# Mutating a minibinder against Protein C10

Target, Protein C10 from Clupeocephala: MASAPAQQPTLTIEQARVVLSEVIQAFSVPENAARMEEARESACNDMGKMLQLVLPVATQIQQEVIKAYGFNNEGEGVLKFARLVKMYESQDPEIAAMSVKLKSLLLPPLSTPPIGGGIPAS

Starting binder: SPLSEEVKRRIRRIIREAIITVELLMIDYFDKASPEMRRKIMRYAREFLRNVMEEIREILEAQ

The two are predicted to dock like this:
Amino acid sequence: MASAPAQQPTLTIEQARVVLSEVIQAFSVPENAARMEEARESACNDMGKMLQLVLPVATQIQQEVIKAYGFNNEGEGVLKFARLVKMYESQDPEIAAMSVKLKSLLLPPLSTPPIGGGIPAS
Amino acid sequence: SPLSEEVKRRIRRIIREAIITVELLMIDYFDKASPEMRRKIMRYAREFLRNVMEEIREILEAQ
């Protein structure tokens, strides 16, 4: 029996960048974009419902991409991928930027940065 | 009164998905959030969990 309890699919930083780019592109596929839009409309601008309706669709879309890279097809795979991306965010500005982009696609009201930040108040 | 394996599996799945949702919120949004955003995230998480508990209760009541 395999006895590697801490062994997980490990992507290099370059591989993580590629996979993250593919995940972001998957949300632009018309069928997936329609699924996300329908979920958002069903949530009716209610954040509790967005977590119940939007995030599971987003998780499925991510799962379909990352399973080709050794992440399992259960929710645990998406969590491991999220942790991997978070680890590389501190090391790679490009991954950090892509992570922000992905989060804005998943739950836009939570991750929309203030556009007016840094301009003079008044 | 004993719950079927089918109902137990359904409830376990609902709980697992709820845990995953909360963990994604923590990983992706909470750590870098301002104090105001953290309060919003916690409010959203509580509302979400309340909805999850109500779904479980409805399943149990249907038995």
């Amino acid at each position: 029996m395999a006895s590697a309890p801490a062994q997980q699919p490990t992507l290099t930083i370059e591989q993580a960048r590629v996979v993250l780019s593919e995940v972001i592109q998957a949300f632009s596929v018309p069928e997936n974009a329609a699924r996300m839009e329908e979920a958002r409309e069903s949530a009716c601008n209610d954040m509790g419902k967005m977590l119940q309706l939007v995030l599971p669709v987003a998780t499925q879309i991510q799962q379909e991409v990352i399973k080709a890279y050794g992440f399992n097809n259960e929710g645990e795979g998406v969590l491991k991928f999220a942790r991997l991306v978070k680890m590389y965010e501190s090391q790679d500005p490009e991954i950090a930027a892509m992570s922000v982009k992905l989060k804005s696609l998943l739950l836009p009201p939570l991750s929309t940065p203030p556009i007016g930040g840094g301009i003079p108040a008044s | 009164s004993p719950l079927s394996e089918e109902v137990k599996r359904r409830i376990r799945r609902i709980i697992r998905e709820a845990i995953i949702t909360v963990e994604l919120l923590m990983i992706d949004y909470f750590d870098k959030a301002s104090p105001e955003m953290r309060r919003k995230i916690m409010r959203y998480a509580r509302e979400f969990l309340r909805n999850v508990m109500e779904e479980i209760r409805e399943i149990l009541e249907a038995q």

All structures and binding outcomes here were computed, not measured.

## 1. Y29->L, A45->F

The Y29->L, A45->F mutant's affinity was estimated to be lower than that of the starting design, which was kept. On binder helix 1, Y29 had rested against target K103 and hydrogen-bonded to its backbone. Leucine lost both interactions, keeping only target L107 and L110. On helix 2, F45 found no stable contact.

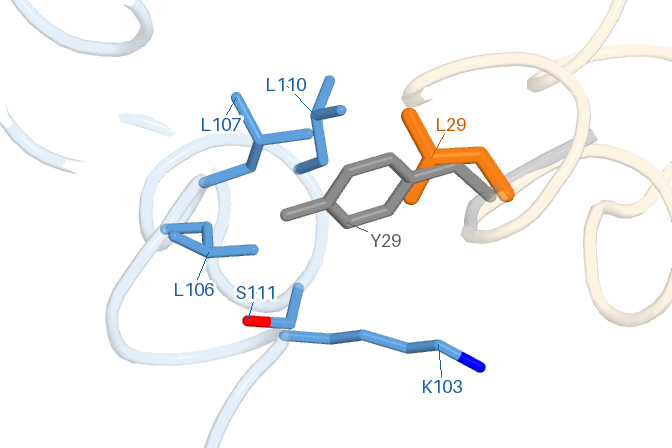
Y29->L near target K103, L107 and L110, with the old side chain gray, the new one orange and target residues blue. Dashes in these pictures mark polar contacts in a single prediction; the text follows the consensus of the predictions, so the two can differ.

## 2. T21->I, Y29->F

The T21->I, Y29->F mutant was a better predicted binder and became the best design so far. On helix 1, I21 kept target L55 and added P56, a nonpolar patch that plausibly suited isoleucine better than threonine. F29 lost the hydrogen bond but, unlike leucine, still lay against target K103.

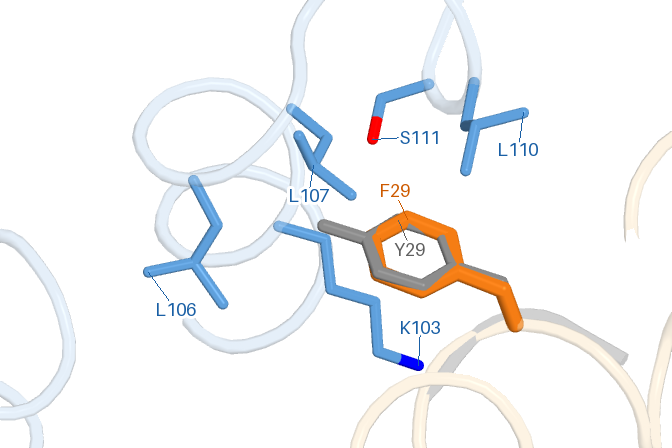
Y29->F near target K103, L107 and L110.

## 3. L24->Y, D28->L

With L24->Y and D28->L, the modelled hold tightened, and both were carried forward. On helix 1, L24 had touched target V78 and L79. The larger tyrosine also reached L55, T59, A82 and L106, and hydrogen-bonded to Q62. Binder L28 kept a backbone hydrogen bond to target K103 but lost the packing there, so tyrosine seemed the likelier contributor, though neither mutation was tested alone.

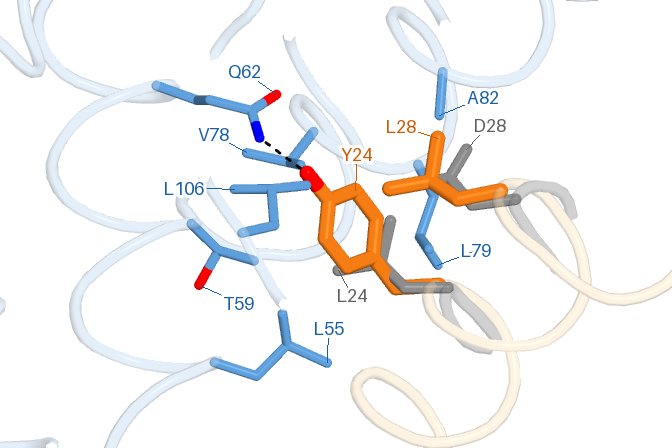
L24->Y and D28->L, with target L55, Q62, V78 and L79.

## 4. F29->Y, Y44->D

F29->Y and Y44->D were tried; predicted binding held steady, and neither was kept. Binder Y29 touched target L107 and L110 but not K103, which binder L28 picked up. On helix 2, the shorter D44 retained target M47 and lost L110.

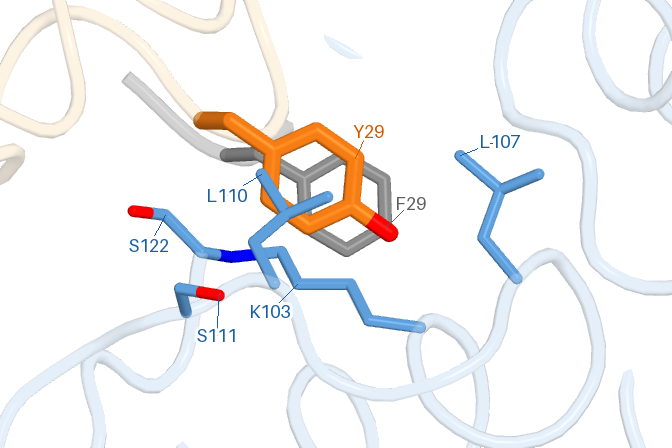
F29->Y near target K103, L107 and L110.

## 5. M37->E, F48->H

Affinity with M37->E and F48->H was estimated to be far below that of the best design so far. On helix 2, M37 had met target L110, and F48 had covered target L51 and Q52. Making these hydrophobic side chains polar may have been costly, but the mutant could not be placed reliably, leaving its contacts unknown.

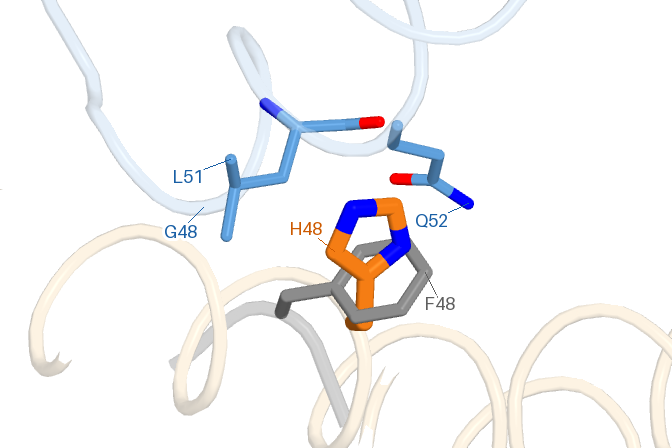
F48->H laid onto the earlier design's pose, near target G48, L51 and Q52.

## 6. E47->F, F48->L

The E47->F, F48->L mutant was a far worse predicted binder than the best design so far. Binder F47 removed a negative charge near target D46 and touched G48. However, binder L48 lost target L51 and only grazed Q52, while binder I21 lost target P56. Losing the ring at position 48 probably outweighed any relief from repulsion.

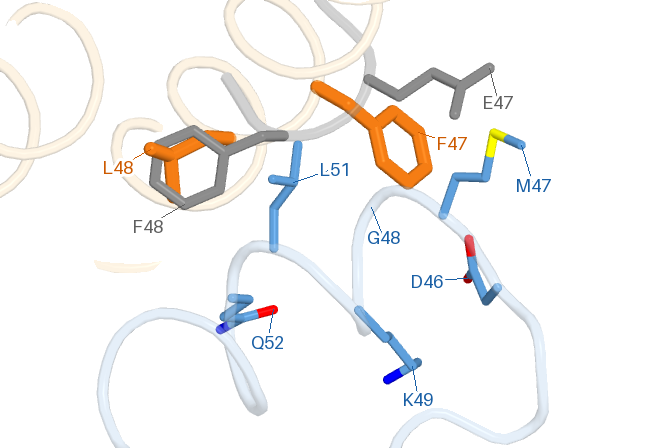
E47->F and F48->L near target D46, G48, L51 and Q52.

## 7. E23->Q, Y24->L, M37->L, V52->H

Together, E23->Q, Y24->L, M37->L and V52->H left the modelled hold about the same and were not kept. Binder Q23 and K32 lacked the earlier salt bridges to target R83 and E89, and L24 reached only target V78 and L79. Binder L37 and H52 brushed target L110 and Q52, respectively, while L28 gained packing against target K103. The contacts did not explain why these losses were tolerated.

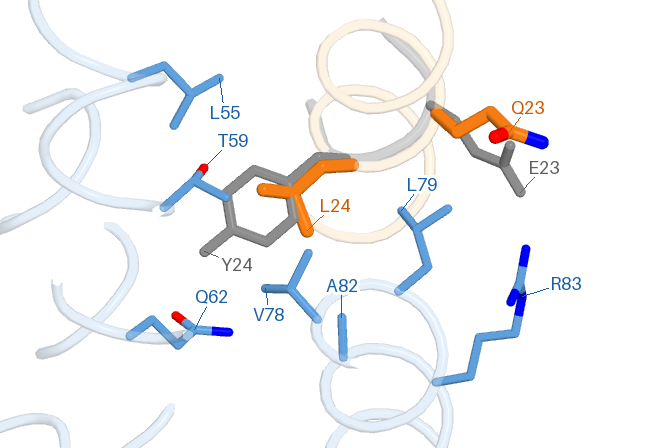
Y24->L and E23->Q near target Q62, V78, L79 and R83.

## 8. D31->L, M37->E, K40->I, V52->F

D31->L, M37->E, K40->I and V52->F were tried; predicted binding dropped steeply from the best design so far. In the binder's loop, L31 nearly lost target K86. Binder E37 put a charge against target L110, which I40 now also touched, and F52 skimmed target Q52. Removing an acid beside lysine and adding one beside leucine may both have hurt.

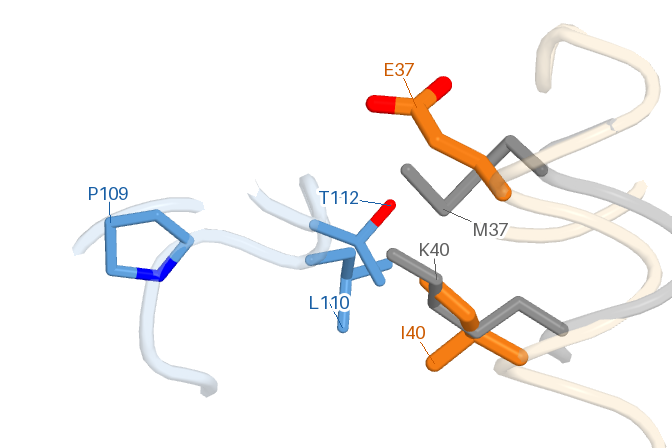
M37->E and K40->I near target P109, L110 and T112.

## 9. I20->L, F29->L

The I20->L, F29->L mutant's estimated affinity was far lower than that of the best design so far. On helix 1, L20 still met target G75 and L79, whereas L29 lost target L107. As in mutant 1, leucine seemed a poor substitute for a ring, although the altered shape at position 20 could also have mattered.

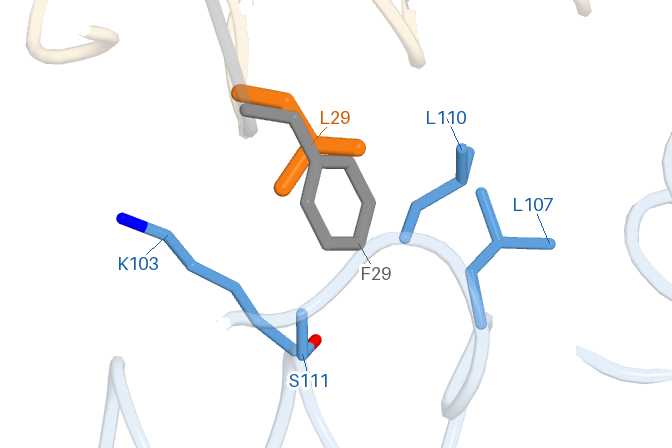
F29->L near target K103, L107 and L110.

## 10. Y24->I, D31->W

The Y24->I, D31->W mutant was predicted to bind far worse than the best design so far. No trustworthy bound arrangement emerged. Isoleucine could not supply tyrosine's hydrogen bond to target Q62, and tryptophan replaced the acid beside target K86, but the cause remained unresolved.

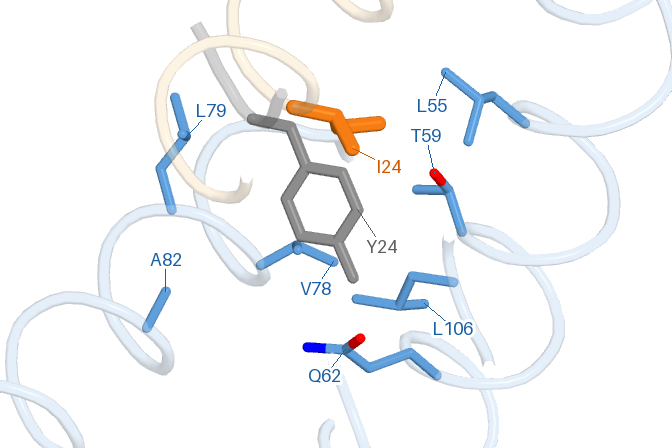
Y24->I with target T59, Q62, V78 and L79.

## 11. E23->N, I41->Y

E23->N with I41->Y loosened the modelled hold relative to the best design so far. On helix 1, N23 kept target L79 but lost the salt bridge to R83. On helix 2, Y41 traded a faint contact with target L110 for one with L107. Mutant 7 had tolerated losing that bridge, so it was not a sufficient explanation.

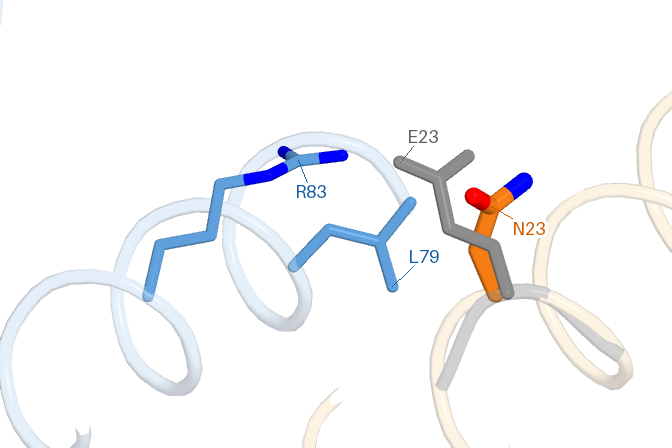
E23->N near target L79 and R83.

## 12. I21->W, K32->N

I21->W and K32->N were tried; predicted binding fell far below the best design so far. Binder W21 left target L51, L55 and P56 for T59, which binder Y24 lost, suggesting that tryptophan crowded its neighbour. In the loop, N32 gave up the salt bridge to target E89.

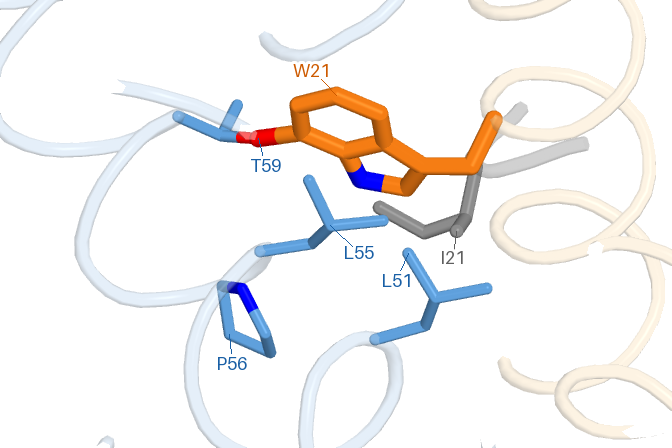
I21->W near target L51, L55, P56 and T59.

## 13. F29->Y, N51->Y

The F29->Y, N51->Y mutant's affinity was estimated to be higher, making it the best design so far. On helix 2, N51 had scarcely reached the target; Y51 lay across target D46, G48 and K49 and hydrogen-bonded to D46. Binder Y29 hydrogen-bonded to the backbone of target K103 and L107. Mutant 4 had gained nothing with Y29, pointing tentatively to Y51, though those backbone bonds had been absent there.

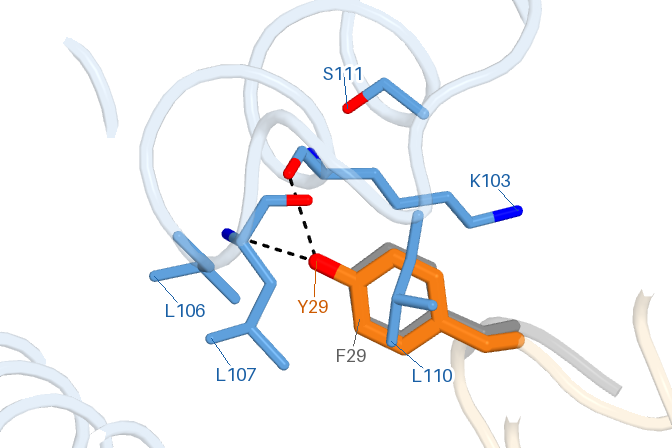
F29->Y near target K103, L106, L107 and L110.

## 14. I20->R, D31->N

The I20->R, D31->N mutant was a far worse predicted binder than the best design so far. Binder R20 kept target G75 but lost L79, plausibly because a charged side chain suited that leucine poorly. Binder N31 lost the salt bridge to target K86. The binder also shifted, and its Y29 lost the hydrogen bond to target L107.

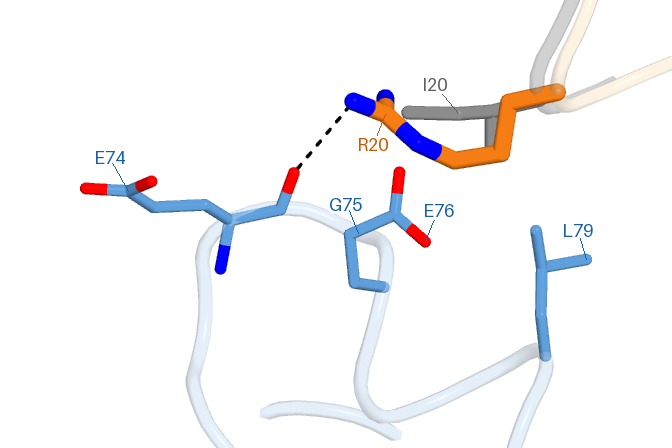
I20->R near target E74, G75 and L79.

## 15. Y24->M, I27->Y

With Y24->M and I27->Y, the modelled hold was far looser than in the best design so far. Binder M24 retained only target V78 and L79. Nearby on helix 1, Y27 exchanged target L79 for K86 and hydrogen-bonded to the A82 backbone. Mutant 7 had tolerated similar losses at position 24, so bulk at 27 may have contributed.

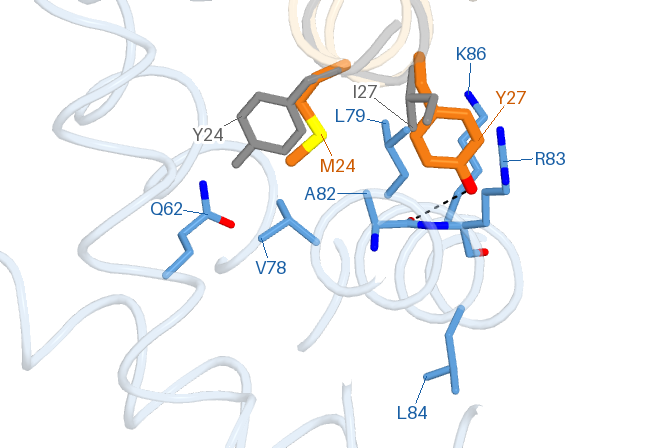
Y24->M and I27->Y near target Q62, L79, A82 and K86.

## 16. L25->Y, Y44->N, E55->D, E61->R

L25->Y, Y44->N, E55->D and E61->R were tried; predicted binding rose above the best design so far, and all were kept. On helix 1, Y25 extended beyond target L51 to L55 and L107. On helix 2, D55 hydrogen-bonded to target Q52, N44 kept only target M47, and R61 made no lasting contact. The gains apparently outweighed losing binder Y29's bond to target L107 and binder D31's salt bridge to target K86.

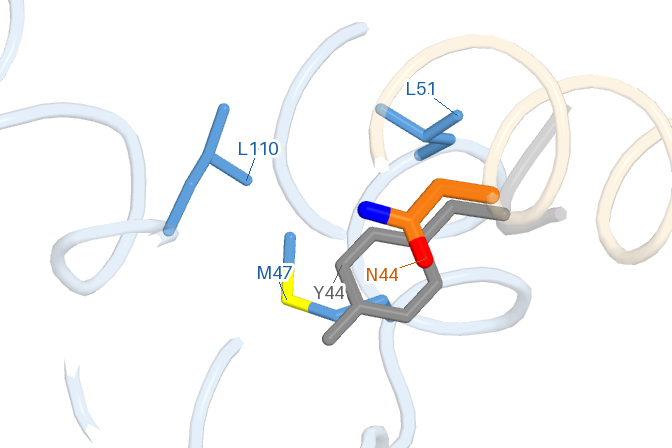
Y44->N near target M47, L51 and L110.

## The best design

Mutant 16 was the best overall and was predicted to bind far better than the start. It carried T21->I, L24->Y, L25->Y, D28->L, Y44->N, N51->Y, E55->D and E61->R, with Y29 restored.

Final binder: SPLSEEVKRRIRRIIREAIIIVEYYMILYFDKASPEMRRKIMRNAREFLRYVMEDIREILRAQ

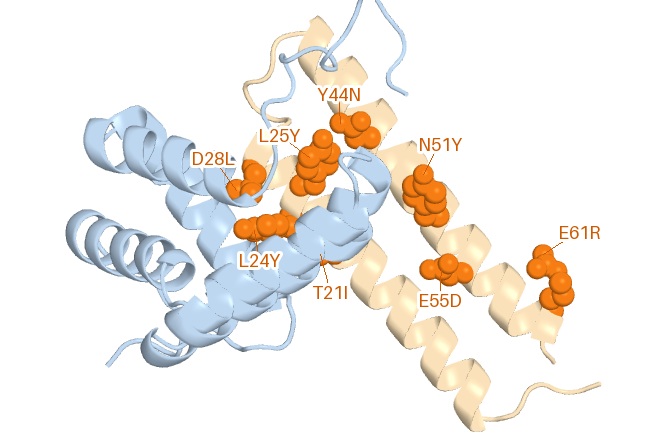
The final complex, with the target pale blue, the binder pale orange and side chains differing from the start as orange spheres.

## What this target wants from a binder

Because mutations came in groups, these preferences are inferences. On binder helix 1, the predictions favored isoleucines at 20 and 27 against target L79, and at 21 against target L55 and P56. They favored aromatic rings at 24, 25 and 29 over the target's leucine-rich surface, although leucine at 24 was tolerated once. On helix 2, they favored F48 against target L51, a nonpolar residue at 37 beside target L110, and hydrogen bonds from Y51 and D55 to target D46 and Q52.

The binder changes to avoid, by the same predictions, were charge at 20 or 37, bulky rings at 21 or 27, leucine at 29, and replacement of D31 or F48.